Client: The target is the low molecular weight phosphotyrosine protein phosphatase of Mageeibacillus indolicus: MKIIFVCTGNTCRSPMATALFRQAVNEAGRTDIEVSGAGLAAFEGQAAADAAIRIMREDYGLDLTDHRAKNLTVDMCSEADYIFTMTESQADALRRYLPIKVKAEITSLGKFCQGKDCDIADPYGGDDKVYRAVAGELKQLVTVALTKI

The starting design is a 92-residue minibinder: GDDDEEEKDEELLKELIWFIGIAVVEQPKIKELKDDPKKKDEYKKYLKLLKKHYAKLKEILSEIEDSEVLKDEIEELKKEIEKVGKFLKKVQ

Predicted structure:
Amino acid sequence: MKIIFVCTGNTCRSPMATALFRQAVNEAGRTDIEVSGAGLAAFEGQAAADAAIRIMREDYGLDLTDHRAKNLTVDMCSEADYIFTMTESQADALRRYLPIKVKAEITSLGKFCQGKDCDIADPYGGDDKVYRAVAGELKQLVTVALTKI
Amino acid sequence: GDDDEEEKDEELLKELIWFIGIAVVEQPKIKELKDDPKKKDEYKKYLKLLKKHYAKLKEILSEIEDSEVLKDEIEELKKEIEKVGKFLKKVQ
């Protein structure tokens, strides 16, 4: 089973979501799940944001220092079983502009877990408090998502 | 042409659709960044990225716009590309 977390830049939300979900998958003993992240408009090779690296290490013991931003490709979409975006508008854009039919369920992570009013805010430019809040929200959502796949 | 020419045009059309989607995603990001002076460098980066993608859209379009087989699809996508161009004029 292949799962992709998607945000705009692949430097903040999707790297954190990917790491947190992978941690949950490992803790659940699931060996059948492959997790990756990508951006819809990423600067290829860019590191995760400093605050994302700091918060993930401090609060979760997870290391993002080797993360490098990559763009979502049509081929990645064709291989996925689930594509979780950070906002519903991002999911709508994928469903509208993906030029091939795919097996993946394409949805925002918040809508998949709780409903439409759970878009995950972009922490870019915020302080550690903002990143910590977003990481905590992502932790809760990816835990719920794992129980539903 | 032959069947290879039509297949190439269809692959270019798929690429055009995909890049329009990318440009559509970039617009709300640019709008969010434009109003925050602390995010000026990120705003400039995304504006430059959208300009690059808009140029790519125009390039792909020029390669297929004379296709009779894909004429209706191309006409609809031209409207989307024009909206990207109008957005760029508005935010520059």

How does it sit?

Consultant: Every structure and binding outcome here is computed, not measured. On the binder's first helix, Trp18 rests against target Leu72, Thr73, Val74, Leu94, Leu98 and Pro99. Binder Ile17, Ile20 and Val24 gather around target Tyr97, and binder Lys29 forms a salt bridge with target Asp122. The second helix covers target Ala41, Phe43 and Tyr124, while the third reaches Tyr97.

Client: Binder Ile17 touches target Tyr97 and Pro99; Leu49 touches target Ala41 and Phe43. How does changing isoleucine 17 to serine and leucine 49 to lysine look?

Consultant: Poor; predicted binding deteriorates. Ser17 trades its packing for a hydrogen bond to target Tyr97's backbone, and Lys49 adds one to target Ala42's backbone. These contacts don't reveal which change hurts.

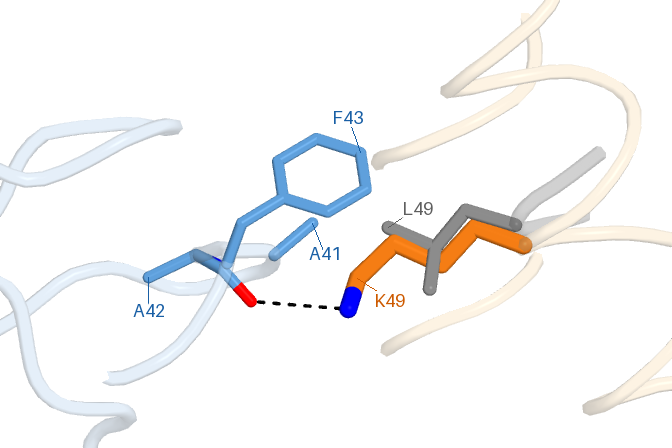
Leucine 49 to lysine beside target Ala41, Ala42 and Phe43, with the old side chain gray, the new orange and target residues blue. The close-ups each come from a single predicted structure, whose polar contacts are dashed; the text goes by what most predictions agree on, which may be fewer bonds.

Client: Binder Glu42 and Glu80 hydrogen-bond to target Tyr124 and Tyr97, respectively. Were the starting design to carry glutamate 42 to arginine, glutamate 80 to aspartate and isoleucine 17 to serine, how would it fare?

Consultant: Likely better, and this becomes the working design. Asp80 keeps the hydrogen bond and gains a salt bridge with target Arg96. Arg42 only leans on target Tyr124, and Ser17 makes its backbone bond. The new charge pair may help, though no change is isolated.

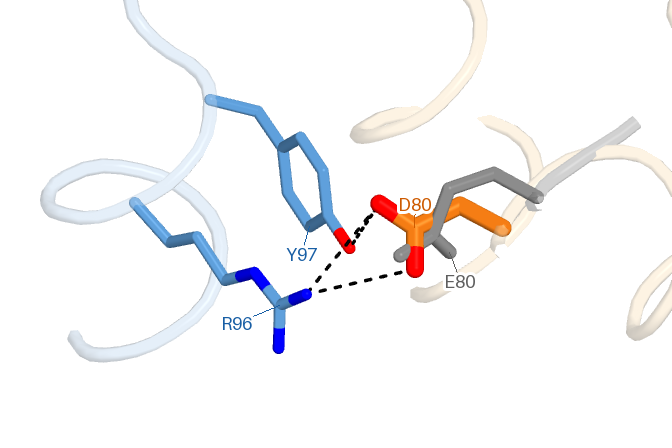
Glutamate 80 to aspartate beside target Arg96 and Tyr97.

Client: Binder Ile22 grazes target Leu40 and Ala41, Lys39 lies against target Tyr124, and Leu88 has no lasting contact. Would isoleucine 22 to valine, lysine 39 to leucine and leucine 88 to isoleucine make binding weaker or stronger?

Consultant: Much weaker, the prediction says. All three positions contact the target as before, though binder Leu33 leaves target Tyr124. That hardly explains so large a drop.

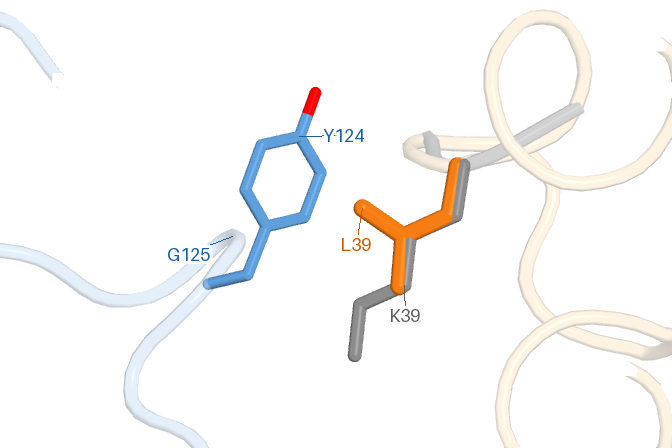
Lysine 39 to leucine near target Tyr124 and Gly125.

Client: Binder Gly21 skims target Ala93 and Tyr97. Binder Tyr46 contacts target Thr8, Ala41 and Phe43, hydrogen-bonding to Ala41's backbone. True or false: glycine 21 to glutamine with tyrosine 46 to valine strengthens binding.

Consultant: False; predicted binding gets far weaker, and the mutant cannot be placed reliably. Glutamine may crowd a tight spot, while valine lacks tyrosine's reach and hydroxyl.

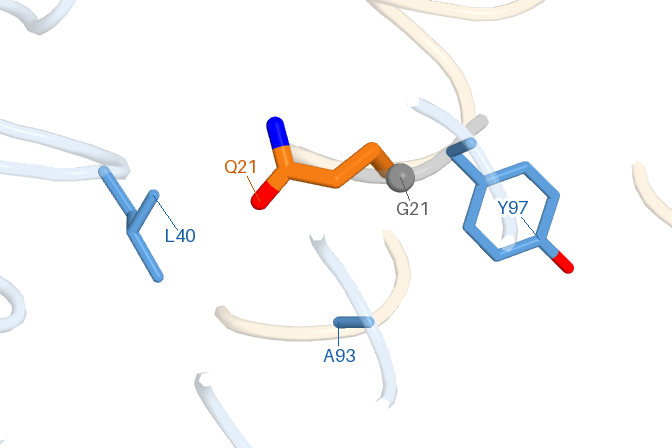
Glycine 21 to glutamine near target Leu40, Ala93 and Tyr97.

Client: Binder Ile20 touches target Tyr97, while Lys29 touches target Thr8 and pairs with Asp122, near Arg13. How do isoleucine 20 to alanine and lysine 29 to alanine look?

Consultant: Very poor; modelled binding falls sharply. Ala20 still reaches target Tyr97, but Ala29 loses the salt bridge. Binder Arg42 pairs with target Asp122 instead, apparently without making up for the two shortened side chains.

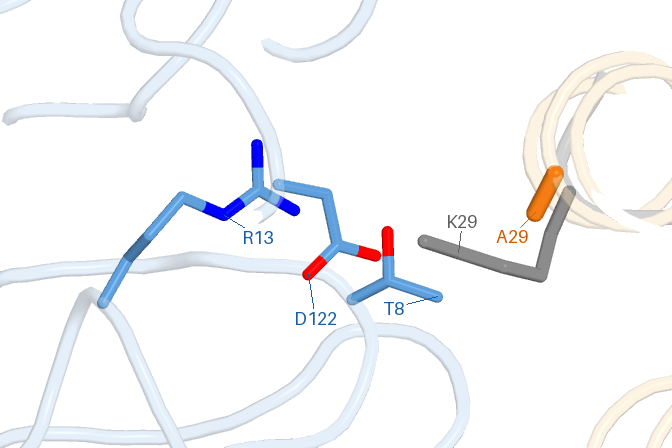
Lysine 29 to alanine beside target Thr8, Arg13 and Asp122.

Client: Binder Ile22 grazes the target, while Lys29 and Asp80 hold salt bridges. Were the binder to carry isoleucine 22 to threonine, lysine 29 to arginine and aspartate 80 to glutamate, how would it fare?

Consultant: Likely far worse than the working design. Arg29 keeps lysine's contacts, but Glu80 loses its bonds to target Arg96 and Tyr97, and binder Tyr46 loses packing against target Ala41. The longer acid may fit poorly, though the other changes could contribute.

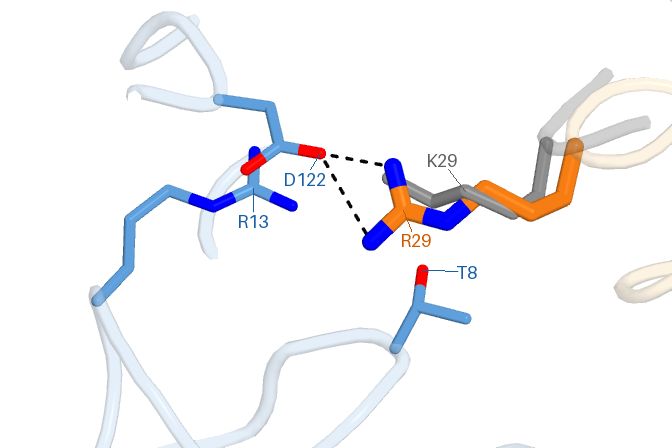
Lysine 29 to arginine beside target Thr8, Arg13 and Asp122.

Client: Binder Lys29 pairs with target Asp122, and Lys45 rests on target Phe43. Would lysine 29 to methionine with lysine 45 to arginine bind weaker or stronger?

Consultant: Weaker, by prediction. Arg45 stays on target Phe43. Met29 still touches target Thr8 but cannot form the salt bridge, suggesting that charge matters beyond packing.

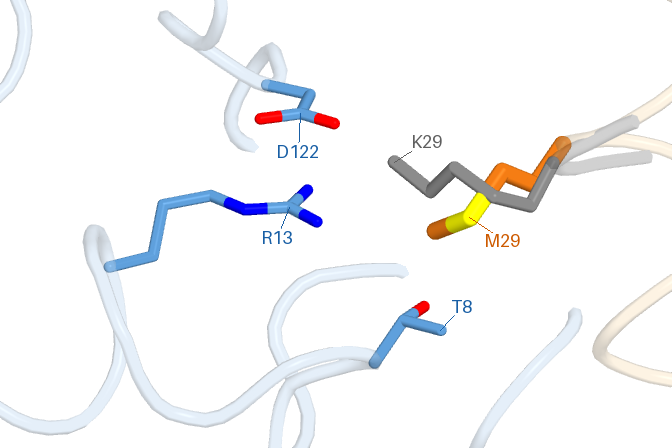
Lysine 29 to methionine beside target Thr8, Arg13 and Asp122.

Client: Binder Trp18 covers the patch around target Leu94, while Tyr46 and Leu49 share target Phe43. True or false: tryptophan 18 to methionine, tyrosine 46 to leucine and leucine 49 to threonine strengthen binding.

Consultant: False; computed binding is far weaker. The binder shifts, and its first helix loses contacts with target Tyr97. Met18 retains only target Leu94 and Leu98, and Leu46 only target Ala41. Losing both aromatic side chains probably outweighs Thr49's new bond to target Ala42's backbone.

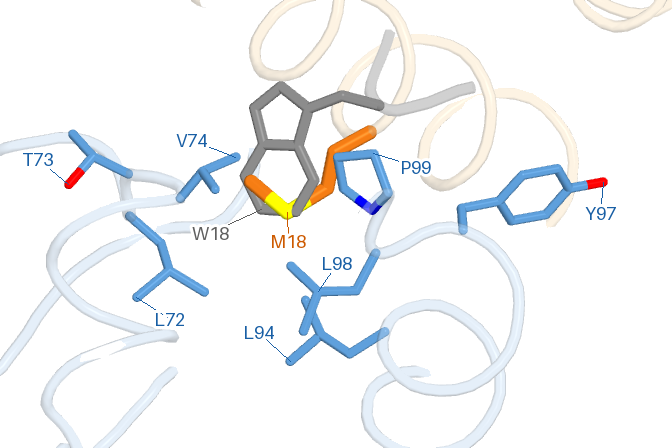
Tryptophan 18 to methionine among target Leu72, Val74, Leu94, Leu98 and Pro99.

Client: Binder Pro28 has no regular target partner, and Leu49 touches target Phe43. How do proline 28 to aspartate and leucine 49 to lysine look?

Consultant: Promising: predicted binding improves, and both join the working design. Lys49 lies along target Ala41 and Phe43 and hydrogen-bonds to Ala42's backbone, while Asp28 just brushes target Ser89. Lys49 also appeared in a losing mutant, so removing a helical proline, or the different background, may matter.

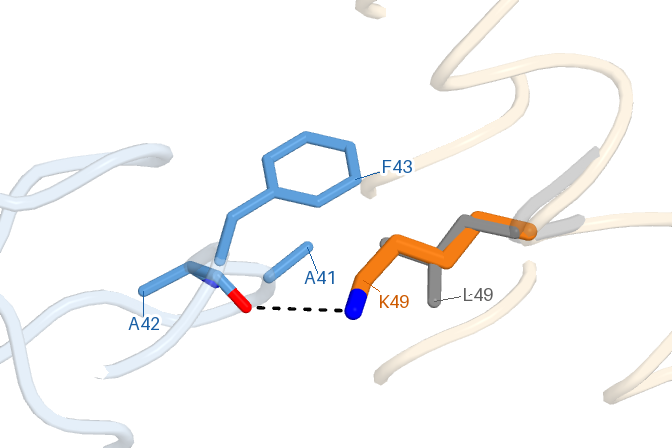
Leucine 49 to lysine beside target Ala41, Ala42 and Phe43.

Client: Binder Glu26 touches target Ala41, Arg42 touches target Tyr124, and Leu77 grazes target Tyr97. With glutamate 26 to tyrosine, arginine 42 to histidine and leucine 77 to isoleucine, how would the binder fare?

Consultant: Likely far worse. His42 gains a hydrogen bond to target Tyr124, but binder Tyr46 and Lys49 lose hold of target Ala41. Bulky Tyr26, itself against that alanine, may displace them.

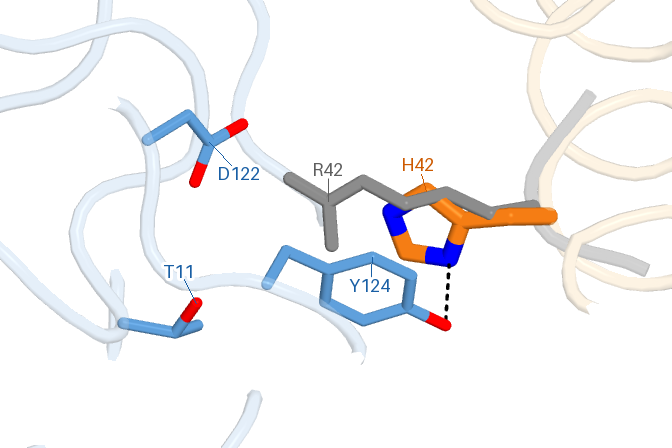
Arginine 42 to histidine near target Thr11, Asp122 and Tyr124.

Client: Binder Lys44 and Leu88 make no consistent target contact. Would lysine 44 to glutamate with leucine 88 to isoleucine bind weaker or stronger?

Consultant: Probably neither; the predictions are roughly equal, so the working design stays. Neither new residue engages the target, which may be why even a charge reversal is tolerated.

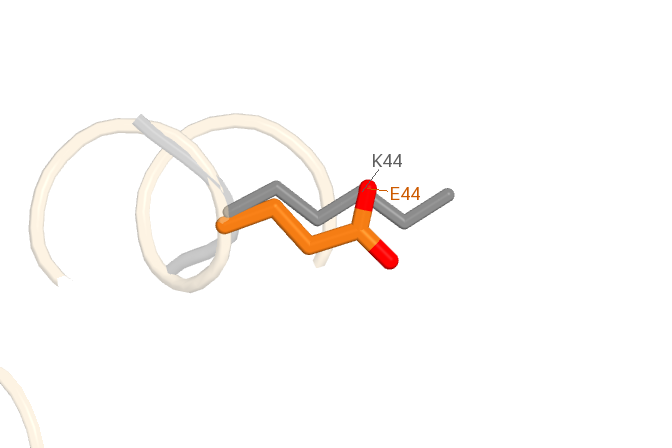
Lysine 44 to glutamate, with no target residue close enough to draw.

Client: Binder Trp18 spans its hydrophobic patch, and Lys39 touches target Tyr124. True or false: tryptophan 18 to tyrosine with lysine 39 to methionine strengthens binding.

Consultant: False; it is expected to weaken. Met39 touches target Tyr124 and Gly125. Tyr18 hydrogen-bonds to target Leu72's backbone but packs against only Val74 and Pro99. The smaller ring probably covers too little of this greasy surface.

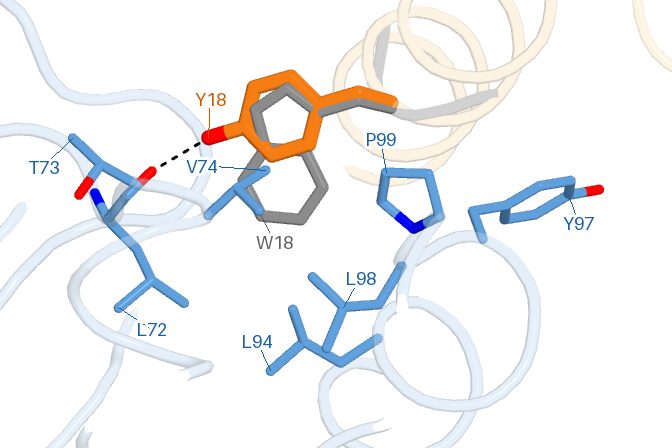
Tryptophan 18 to tyrosine among target Leu72, Val74, Leu94, Leu98 and Pro99.

Client: Binder Asp4 lacks a target partner, while Lys39 and Lys45 touch target Tyr124 and Phe43, respectively. How do aspartate 4 to alanine, lysine 39 to leucine and lysine 45 to arginine look?

Consultant: Unremarkable, with predicted binding about unchanged, and none is kept. Leu39 and Arg45 preserve the packing. In hindsight, suspicion for two earlier losses shifts toward binder Val22 and Met29, although the background differs.

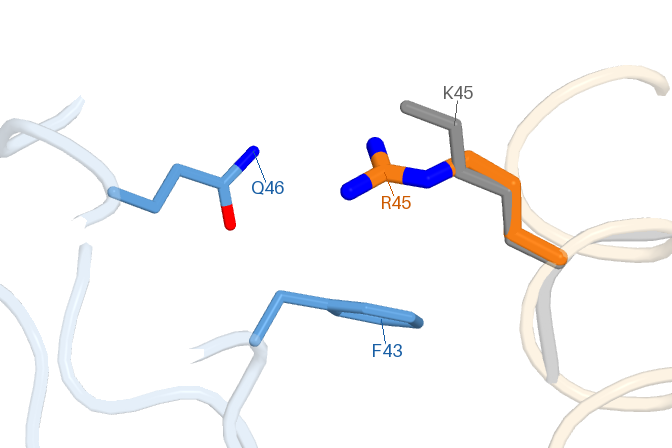
Lysine 45 to arginine near target Phe43 and Gln46.

Client: Binder Ser17 bonds to target Tyr97's backbone, while Lys8 and Lys40 have no stable contacts. Were the binder to carry lysine 8 to arginine, serine 17 to lysine and lysine 40 to arginine, how would it fare?

Consultant: Likely on par with the working design, which stands. Lys17 lies against target Tyr97 and Pro99, perhaps offsetting the lost hydrogen bond.

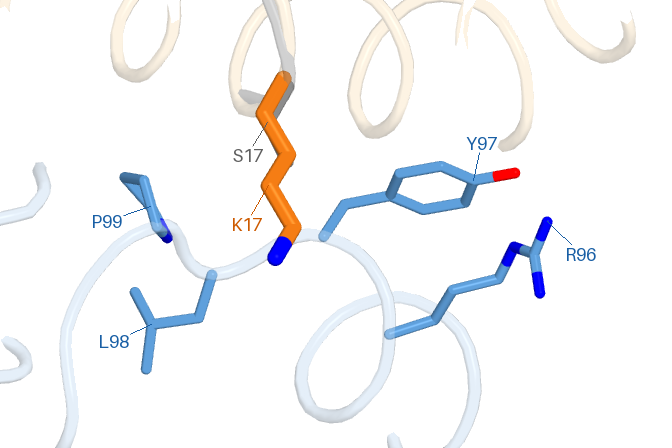
Serine 17 to lysine beside target Arg96, Tyr97, Leu98 and Pro99.

Client: Binder Ser17 still has that bond, and Glu76 holds nothing on the target. Would serine 17 to proline with glutamate 76 to glutamine bind weaker or stronger?

Consultant: Far weaker, as modelled. Pro17 touches target Tyr97, but binder Asp80 loses that residue and binder Lys14 leaves target Pro99. Proline cannot donate a backbone hydrogen bond and may distort the helix.

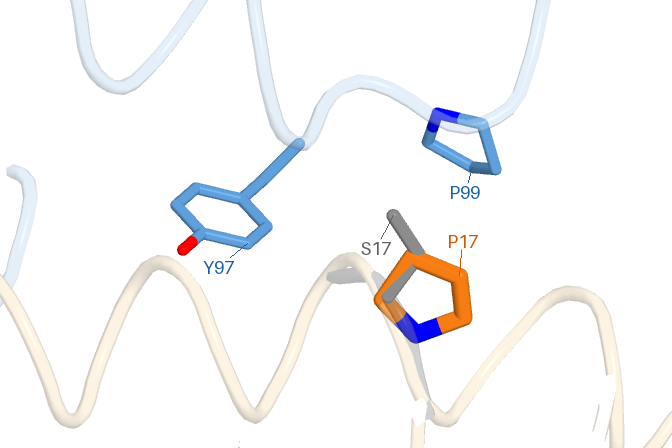
Serine 17 to proline beside target Tyr97 and Pro99.

Client: Binder Lys14 touches target Pro99, Val24 touches target Tyr97, and Tyr46 bonds to target Ala41. True or false: lysine 14 to leucine, valine 24 to alanine and tyrosine 46 to lysine strengthen binding.

Consultant: False; predicted binding drops steeply, with no dependable bound arrangement. Every mutant replacing binder Tyr46 fares badly, suggesting its ring and hydroxyl matter, though it never changes alone.

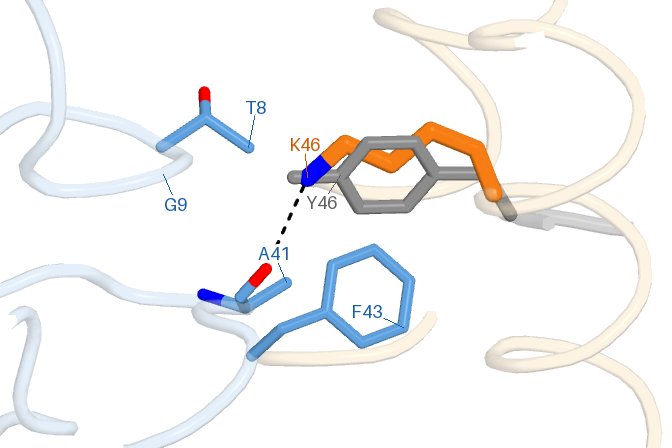
Tyrosine 46 to lysine near target Thr8, Gly9, Ala41 and Phe43.

Client: Binder Lys39 and Arg42 both lean on target Tyr124. How do lysine 39 to leucine and arginine 42 to tyrosine look?

Consultant: Unremarkable; computed binding is about the same, and neither is adopted. Both replacements still touch target Tyr124, so packing there seems not to need a positive charge.

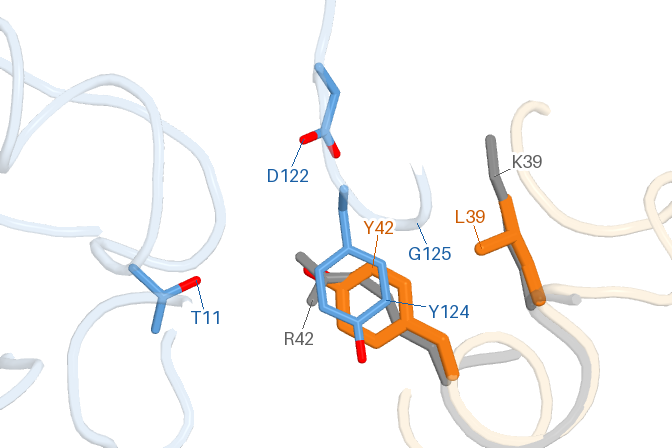
Arginine 42 to tyrosine and lysine 39 to leucine near target Thr11, Asp122, Tyr124 and Gly125.

Client: Which design comes out best overall?

Consultant: The working design, predicted to bind better than the start and with a confidently modelled interface, is: GDDDEEEKDEELLKELSWFIGIAVVEQDKIKELKDDPKKKDRYKKYLKKLKKHYAKLKEILSEIEDSEVLKDEIEELKKDIEKVGKFLKKVQ

It carries isoleucine 17 to serine, proline 28 to aspartate, glutamate 42 to arginine, leucine 49 to lysine and glutamate 80 to aspartate.

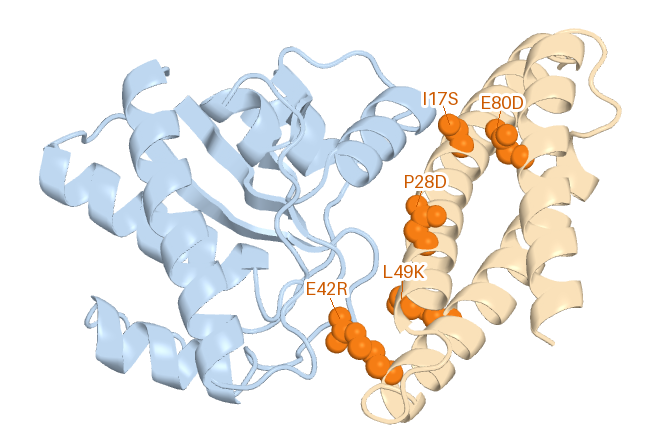
The final complex, with the target pale blue, the binder pale orange and side chains that differ from the start as orange spheres.

Client: What does this target want from a binder?

Consultant: Because the changes come in groups, each position's role is an inference. The predictions favor two aromatic anchors: tryptophan at binder position 18, covering the patch around target Leu94 and Leu98, and tyrosine at 46, bonding to target Ala41's backbone. They also favor lysine at 29 facing target Asp122, aspartate at 80 facing target Arg96 and Tyr97, and hydrophobic side chains at 20 and 24 against that tyrosine. Lysine at 49, reaching target Ala42's backbone, is favored together with aspartate at 28.

Binder positions 39, 42 and 45 accept some alternatives that preserve packing, and 17 takes serine or lysine. The predictions discourage shrinking the anchors or removing the charge at 29 and, more tentatively, proline at 17, smaller residues at 22 and extra bulk at 21 or 26.